A methionine sits on a helix of our target, an SCP2 domain-containing protein from Saprospirales, with two phenylalanines of a 94-residue minibinder resting against it. Let's look at the site around that methionine, changing the binder one residue at a time. Nothing here comes from a binding measurement: every structure and every effect is a prediction.

Here is the target: MTTKEVLMNLPKKVSPDAIEGVNTLFHFNLDGDDGENVTVGIKDGVAYSQEGLEGEPTCVVRAKSDNLMKILKGDMNPMMAVLTGKLKISNQGEMLKYAKLFGLM

And here is the starting binder: EPEAVRTLKRLARLLRKKGPPSPFIDKFFDILAHVVAFRRGEKYESEEEYEEEDLAKIDPERALDVLEEQLDVVVNDPERKKIFEKFKKAFLKV

The predicted pose of the binder on its target:
């Protein structure tokens, strides 16, 4: 399963009750051989993903695909990744708030 | 023991008392202890091993900015802020 496929499936993992009334939008800019971009958002309590960068993000996440996959699998400490520049997050508070809802933490 | 390590331990104790339990926070503090030891030329042993190349890449001021942002999300009160300022001053001297 690719990092893009994981991000495209994130909306399936979220409880509708937990996101009622929520509006947020993440851009994932994945560097590497594949050069992928994914938008993951919640609009009026409905979670979705789409390929490409759409809308105005509340948080931008930049990482190499392989590094983000390691983080998602628990094989790389996301804090070490941020501290060493392997993971760049424009709004860490937003990431922490919604990473738990998506089951990523 | 260095003041940076002592203040880091106090901060960790506060977070366990007032914030949600999280292995993520424990790992962050372990990384910083490794950084302090690395910069002082001292040994520090834990269950995690980090490459010296990675520890050398960590900029002290950036690490403090990241830590402050994370702490504001997890616990944001005057006691935490006082201990963090002591840690910050001690850490920058290492």
């Amino acid at each position: 399963m690719t990092t893009k496929e994981v991000l495209m499936n994130l909306p399936k993992k979220v409880s509708p009750d937990a996101i009622e009334g929520v509006n947020t939008l993440f851009h994932f800019n994945l560097d590497g051989d594949d050069g992928e971009n994914v938008t993951v958002g919640i609009k009026d309590g409905v979670a979705y993903s789409q390929e490409g960068l759409e809308g105005e993000p509340t948080c931008v996440v930049r990482a190499k695909s392989d590094n983000l996959m390691k983080i998602l699998k628990g094989d790389m400490n996301p804090m070490m990744a941020v501290l060493t520049g392997k993971l760049k997050i424009s709004n860490q508070g937003e990431m922490l708030k919604y990473a738990k809802l998506f089951g990523l933490m | 023991e260095p003041e940076a390590v002592r203040t880091l331990k106090r901060l960790a104790r506060l977070l366990r008392k007032k914030g949600p339990p999280s292995p993520f926070i424990d790992k962050f503090f372990d990384i910083l202890a490794h950084v302090v030891a690395f910069r002082r030329g001292e040994k520090y042993e834990s269950e995690e091993e980090y490459e010296e190349e990675d520890l050398a890449k960590i900029d002290p001021e950036r690490a403090l900015d990241v830590l402050e942002e994370q702490l504001d999300v997890v616990v944001n009160d005057p006691e935490r802020k006082k201990i963090f300022e002591k840690f910050k001053k001690a850490f920058l001297k290492v």

Our methionine is the target's Met79, which forms a hydrophobic patch with Met80, Val82 and Leu83. The binder covers this patch with Phe24, Phe28 and Ile31 from helix 2, Tyr50 and Ile58 from loops, and Val66 from helix 4. Its polar contacts include a salt bridge from Asp54 to the target's Lys86 and hydrogen bonds from Glu69 and Gln70 to the target's Gln92. We build each variant on the best design so far, which I'll call the baseline, and compare the two.

We begin with I58L, in a binder loop where isoleucine lies against the target's Met80 and Leu83. The mutation is predicted to be neutral, so the baseline stays. Leucine keeps both partners and adds Thr84, but the binder shifts, gaining some contacts elsewhere and losing others. Those changes may simply cancel.

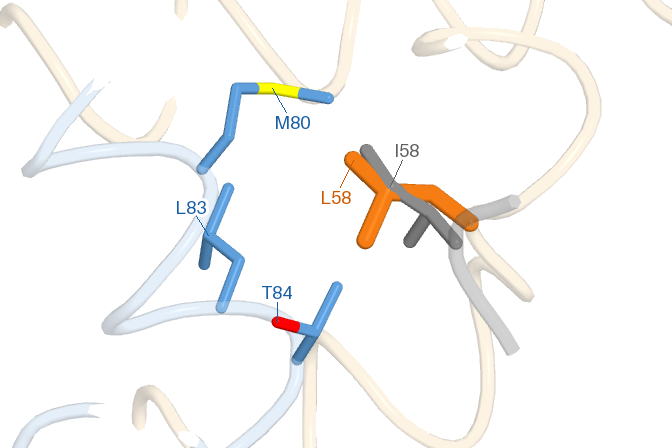
I58L beside the target's Met80, Leu83 and Thr84, with the old binder laid onto the new pose, the old side chain gray, the new one orange and target residues blue. Only one of the repeated predictions is pictured each time, with dashes for its possible hydrogen bonds; the text counts only contacts that most of the models share.

Y50G removes a loop tyrosine that rests on the target's Met80. Computed binding goes down, and we keep the tyrosine. The variant has no reliable bound arrangement to inspect, but glycine plausibly both uncovers the methionine and loosens the loop.

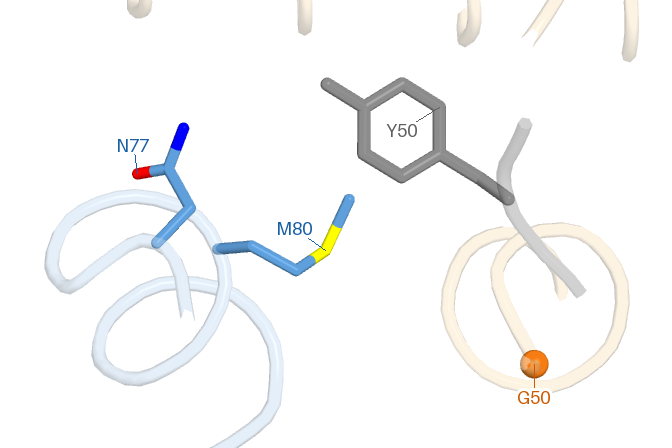
Y50G laid onto the earlier design's pose, near the target's Asn77 and Met80.

Now to helix 2 and K27S, where the lysine makes no lasting contact with the target. The predicted effect is large and positive, and this variant becomes the baseline. Serine forms a hydrogen bond to the target's Asn77, while the binder's Phe24, Gln70 and Val73 gain contacts with the target's Met95, Leu96 and Gly93, respectively. My reading is that a shorter side chain lets the whole face settle more closely.

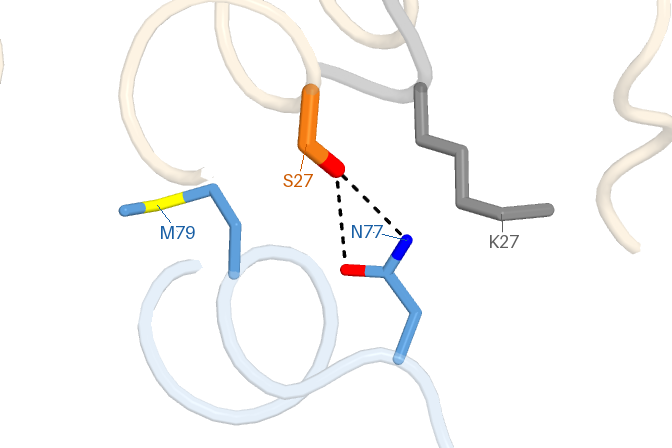
K27S with the target's Asn77 and Met79.

One turn away, F24L replaces a ring that nestles among the target's Pro78, Met79, Met95, Leu96 and Met105. This is predicted to weaken binding, and it is not kept. Leucine reaches all of those except Met95, and amid other rearrangements the binder's Ser27 loses its hydrogen bond. The smaller side chain probably fills this hydrophobic hollow less completely.

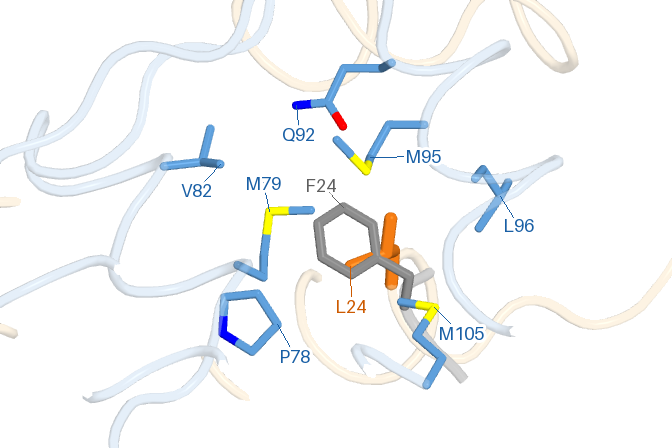
F24L among target residues including Pro78, Met79, Met95, Leu96 and Met105.

On helix 4, V73N changes a valine that lies over the target's Gly93 and Leu96. The predicted effect is negative, so valine stays. Asparagine only grazes Gly93, and the hydrogen bond from the binder's Ser27 again disappears. A polar amide is costly to strip of water, and this surface seems to offer little in return.

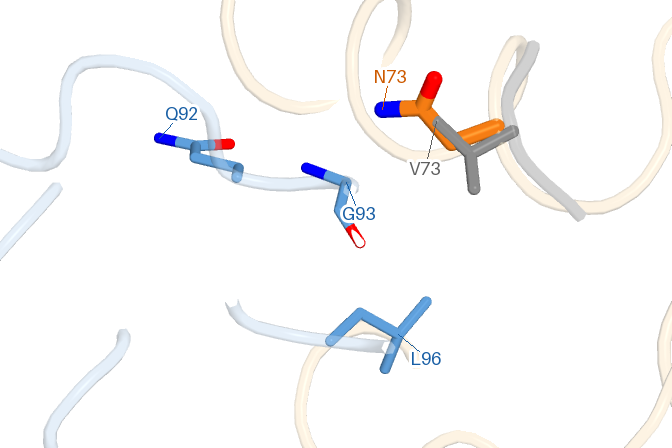
V73N facing the target's Gln92, Gly93 and Leu96.

E69H, on the same helix, alters a glutamate that leans against the target's Gln92. It is predicted to be deleterious, and we set it aside. Histidine finds no stable partner on the target, and the binder's Gln70 and Val73 also lose contacts. A salt bridge from the binder's Asp54 to the target's Lys86 returns, but apparently cannot make up for a looser helix 4.

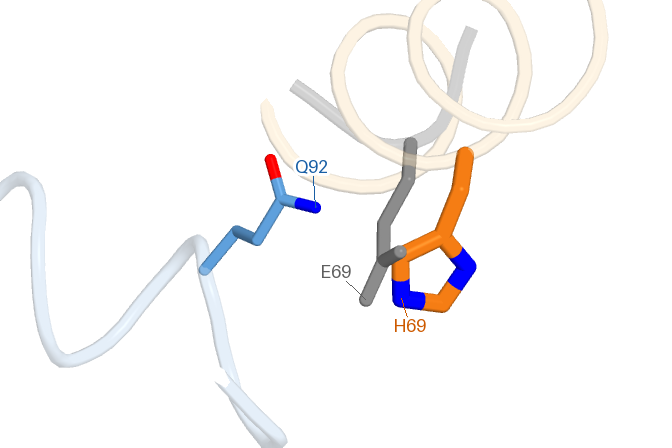
E69H next to the target's Gln92.

With F24I we return to the ring that spans the target's Pro78, Met79, Met95, Leu96 and Met105. Computed binding goes down sharply, leaving the baseline as it is. Isoleucine holds on to just Met79 and Leu96. Because it branches close to the backbone, it likely lacks the reach to cover the rest.

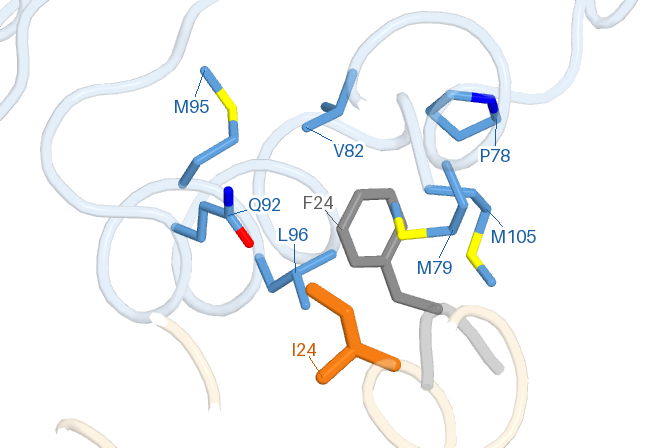
F24I with nearby target residues, including Pro78, Met79, Met95, Leu96 and Met105.

Q70Y takes a helix 4 glutamine, which hydrogen-bonds to the target's Gln92 and lies against both it and Leu96, and makes it aromatic. Computed binding is essentially unchanged, and we stay with glutamine. Tyrosine preserves those interactions and also reaches the target's Met79. So there appears to be room here, although the added contact brings no predicted gain.

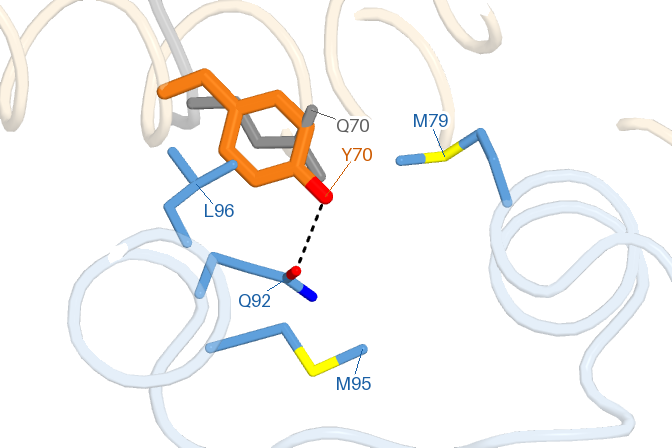
Q70Y alongside the target's Met79, Gln92, Met95 and Leu96.

Consider S27Y, at the helix 2 serine that hydrogen-bonds to the target's Asn77. The mutation is predicted to be strongly deleterious, and serine remains. No dependable placement on the target emerges, so I can only infer that a bulky ring crowds a spot where the two proteins come close.

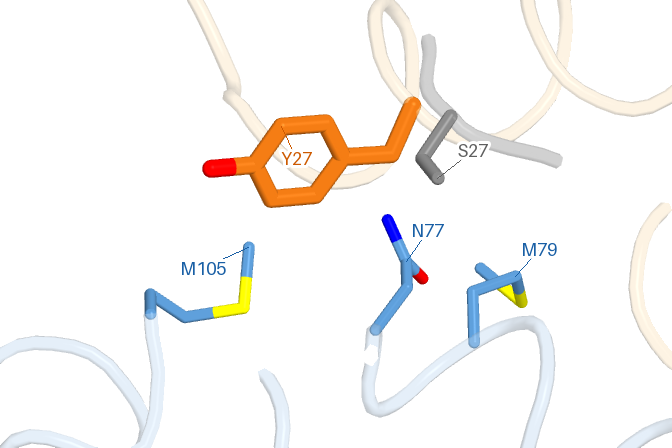
S27Y near the target's Asn77, Met79 and Met105.

F24Y adds just a hydroxyl to the ring surrounded by the target's Pro78, Met79, Met95, Leu96 and Met105. It is predicted to weaken binding greatly, so we leave it behind. Tyrosine still meets Pro78, Leu96 and Met105, but loses Met79 and Met95. Burying a hydroxyl among nonpolar groups is unfavorable, which may push the ring out of position.

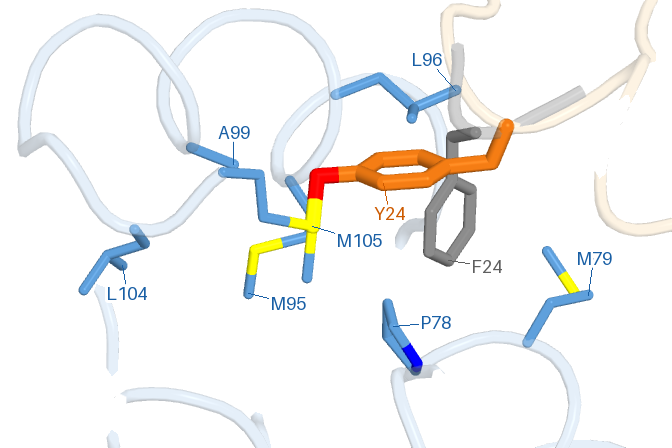
F24Y amid the target's Pro78, Met79, Met95, Leu96, Ala99, Leu104 and Met105.

In A63Q, the original residue is a helix 4 alanine that only brushes the target's Leu83. The predicted effect is strongly negative, and alanine stays. This variant cannot be placed on the target with any certainty. Perhaps the alanine occupies a gap too narrow for a long polar side chain; a light contact need not mean spare room.

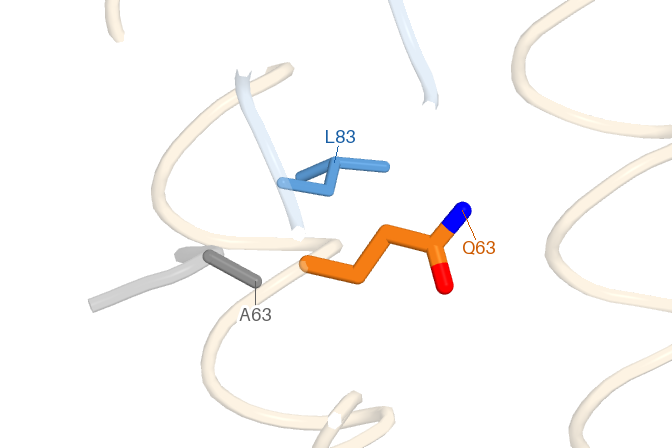
A63Q opposite the target's Leu83.

Back on helix 2, F28V replaces the phenylalanine lying across the target's Met79 and Leu83. Computed binding goes up, and our baseline is now K27S+F28V. Valine itself touches only Met79, but the binder's Ser27 now meets that methionine too, and its Val66 closes onto the target's Val82 and Leu83. The ring may have been holding its neighbors away from the patch.

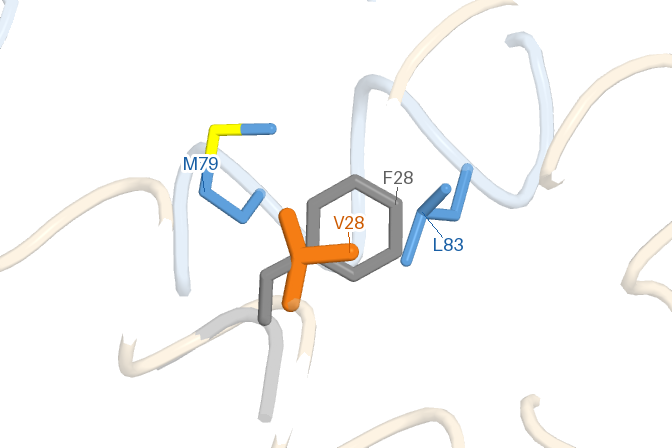
F28V with the target's Met79 and Leu83.

On this baseline we see F24L again, with the phenylalanine now touching the target's Ala99 as well as Pro78, Met79, Met95, Leu96 and Met105. Once more the predicted effect is negative, and phenylalanine stays. Leucine contacts the target's Met79, Gln92 and Leu96, while the binder's Glu69 lets go of Gln92. The preference for the ring thus holds in both backgrounds, presumably because it covers more of the hollow.

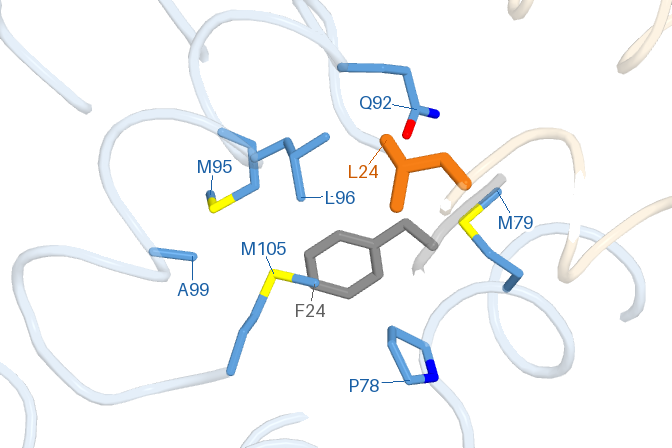
F24L in the K27S+F28V background, with the target's Pro78, Met79, Gln92, Met95, Leu96, Ala99 and Met105.

S22N changes a serine in the loop before helix 2, in faint contact with the target's Leu96. It is predicted to be neutral and is not carried forward. Asparagine does make a hydrogen bond to the backbone of Leu96, but that bond may do little more than replace one to water.

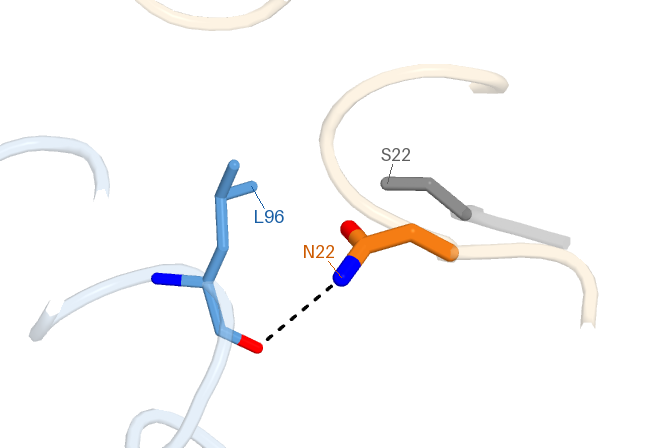
S22N beside the target's Leu96.

V28A trims the helix 2 valine that sits against the target's Met79. This mutation is predicted to weaken binding, so we retain valine. Alanine still touches Met79, but the binder's Glu69 loses its hydrogen bond to the backbone of the target's Gln92. With valine ahead of both phenylalanine and alanine, the position seems to suit an intermediate size.

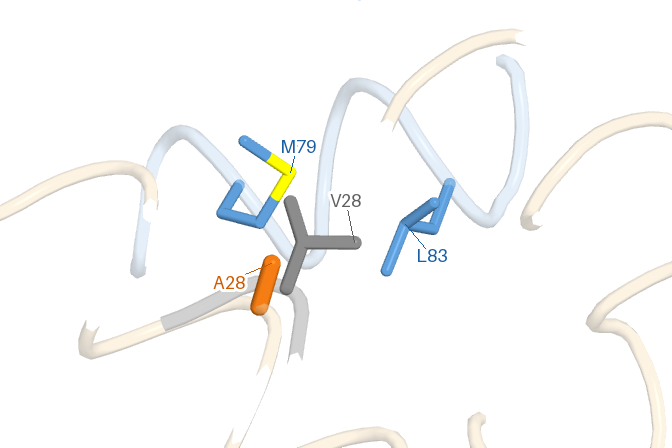
V28A near the target's Met79 and Leu83.

Over on helix 4, R62H replaces an arginine that, in this baseline, merely skims the target's Val82, Leu83 and Gly85. The mutation is predicted to be beneficial, and it joins the baseline. Histidine hydrogen-bonds to the backbone of Val82 and rests against Leu83. Arginine makes such a bond in the starting design, but a compact, less flexible ring may hold it more steadily.

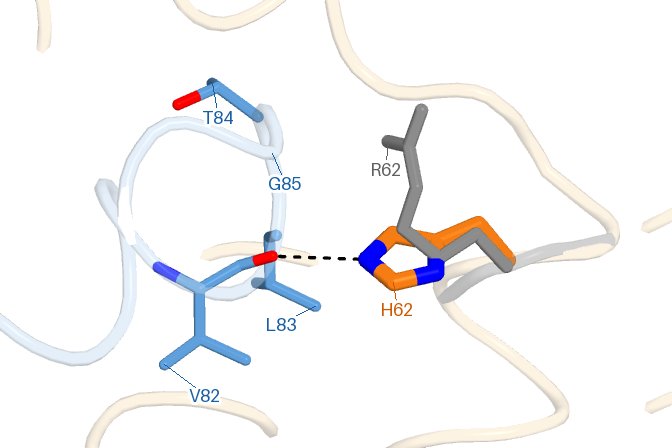
R62H along the target's Val82, Leu83, Thr84 and Gly85.

L32V shortens a helix 2 leucine that has only a glancing contact with the target's Leu83. Computed binding drops a long way, and we keep leucine. Valine has no persistent target contact, and the binder's Phe24, Ile25 and Glu69 lose interactions with the target's Ala99, Leu96 and Gln92, respectively. The lost local contact hardly explains so large an effect; leucine may instead support the binder's own helical packing.

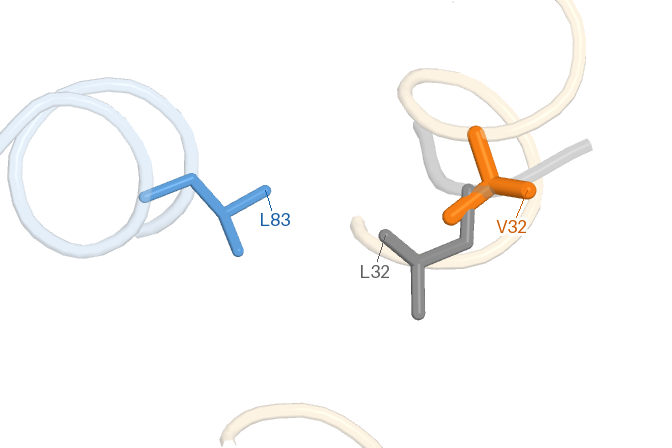
L32V and the target's Leu83.

S27L puts a hydrophobic side chain in place of the helix 2 serine, which by now lies against the target's Met79. The predicted effect is large and negative, so the baseline stands. Leucine touches Met79 too, but the binder's Phe24 trades the target's Ala99 and Met105 for Gln92, and its Ile25 comes away from the target's Leu96. As with lysine and tyrosine here, extra bulk probably disturbs the seating of helix 2.

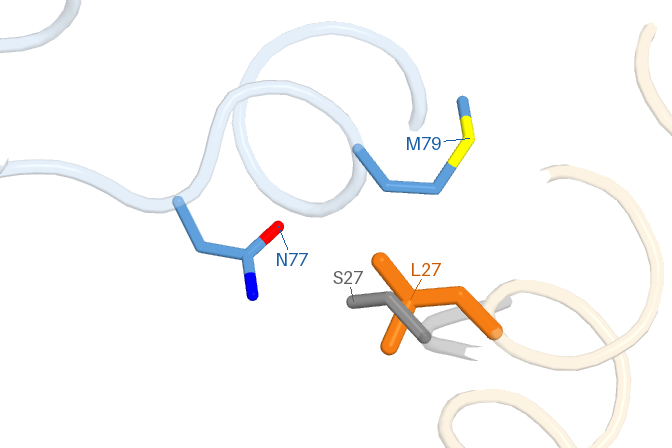
S27L beside the target's Asn77 and Met79.

The best design overall is therefore K27S+F28V+R62H, with computed binding far above that of the start. Here is its sequence: EPEAVRTLKRLARLLRKKGPPSPFIDSVFDILAHVVAFRRGEKYESEEEYEEEDLAKIDPEHALDVLEEQLDVVVNDPERKKIFEKFKKAFLKV

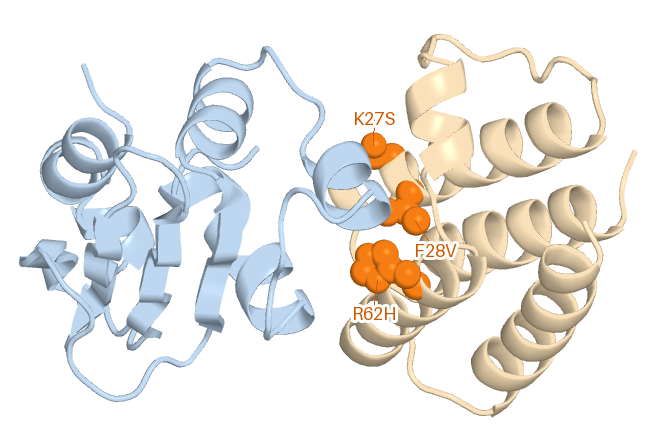
The whole final complex, with the target pale blue, the binder pale orange and the side chains that differ from the start shown as orange spheres.

So what does this target want from a binder? The predictions favor a closely fitted hydrophobic face around its Met79. At binder position 24 they favor phenylalanine, which in the final model reaches the target's Met79, Leu96, Ala99 and Met105; leucine, isoleucine and tyrosine all fall short. Position 27 does best with a small residue, serine, whose size probably matters more than a hydrogen bond that the final model no longer shows. Position 28 suits the moderate bulk of valine.

Around that center, the favored design covers the target's Met80, Val82 and Leu83 with the binder's Ile31, Tyr50, Ile58 and Val66, and leucine serves about equally at 58. On helix 4, it uses His62 to bond to the backbone of the target's Val82, Glu69 and Gln70 to hold the target's Gln92, and a nonpolar Val73 over the target's Gly93. Tyrosine is tolerated at 70.

The predictions argue against bulk at binder positions 27 and 63, added polarity at 24 and 73, histidine at 69, and cutting back Leu32 or Tyr50. They also give little reason to prize a new contact for its own sake, since what they seem to favor is a side chain that lets its neighbors sit well against the target too.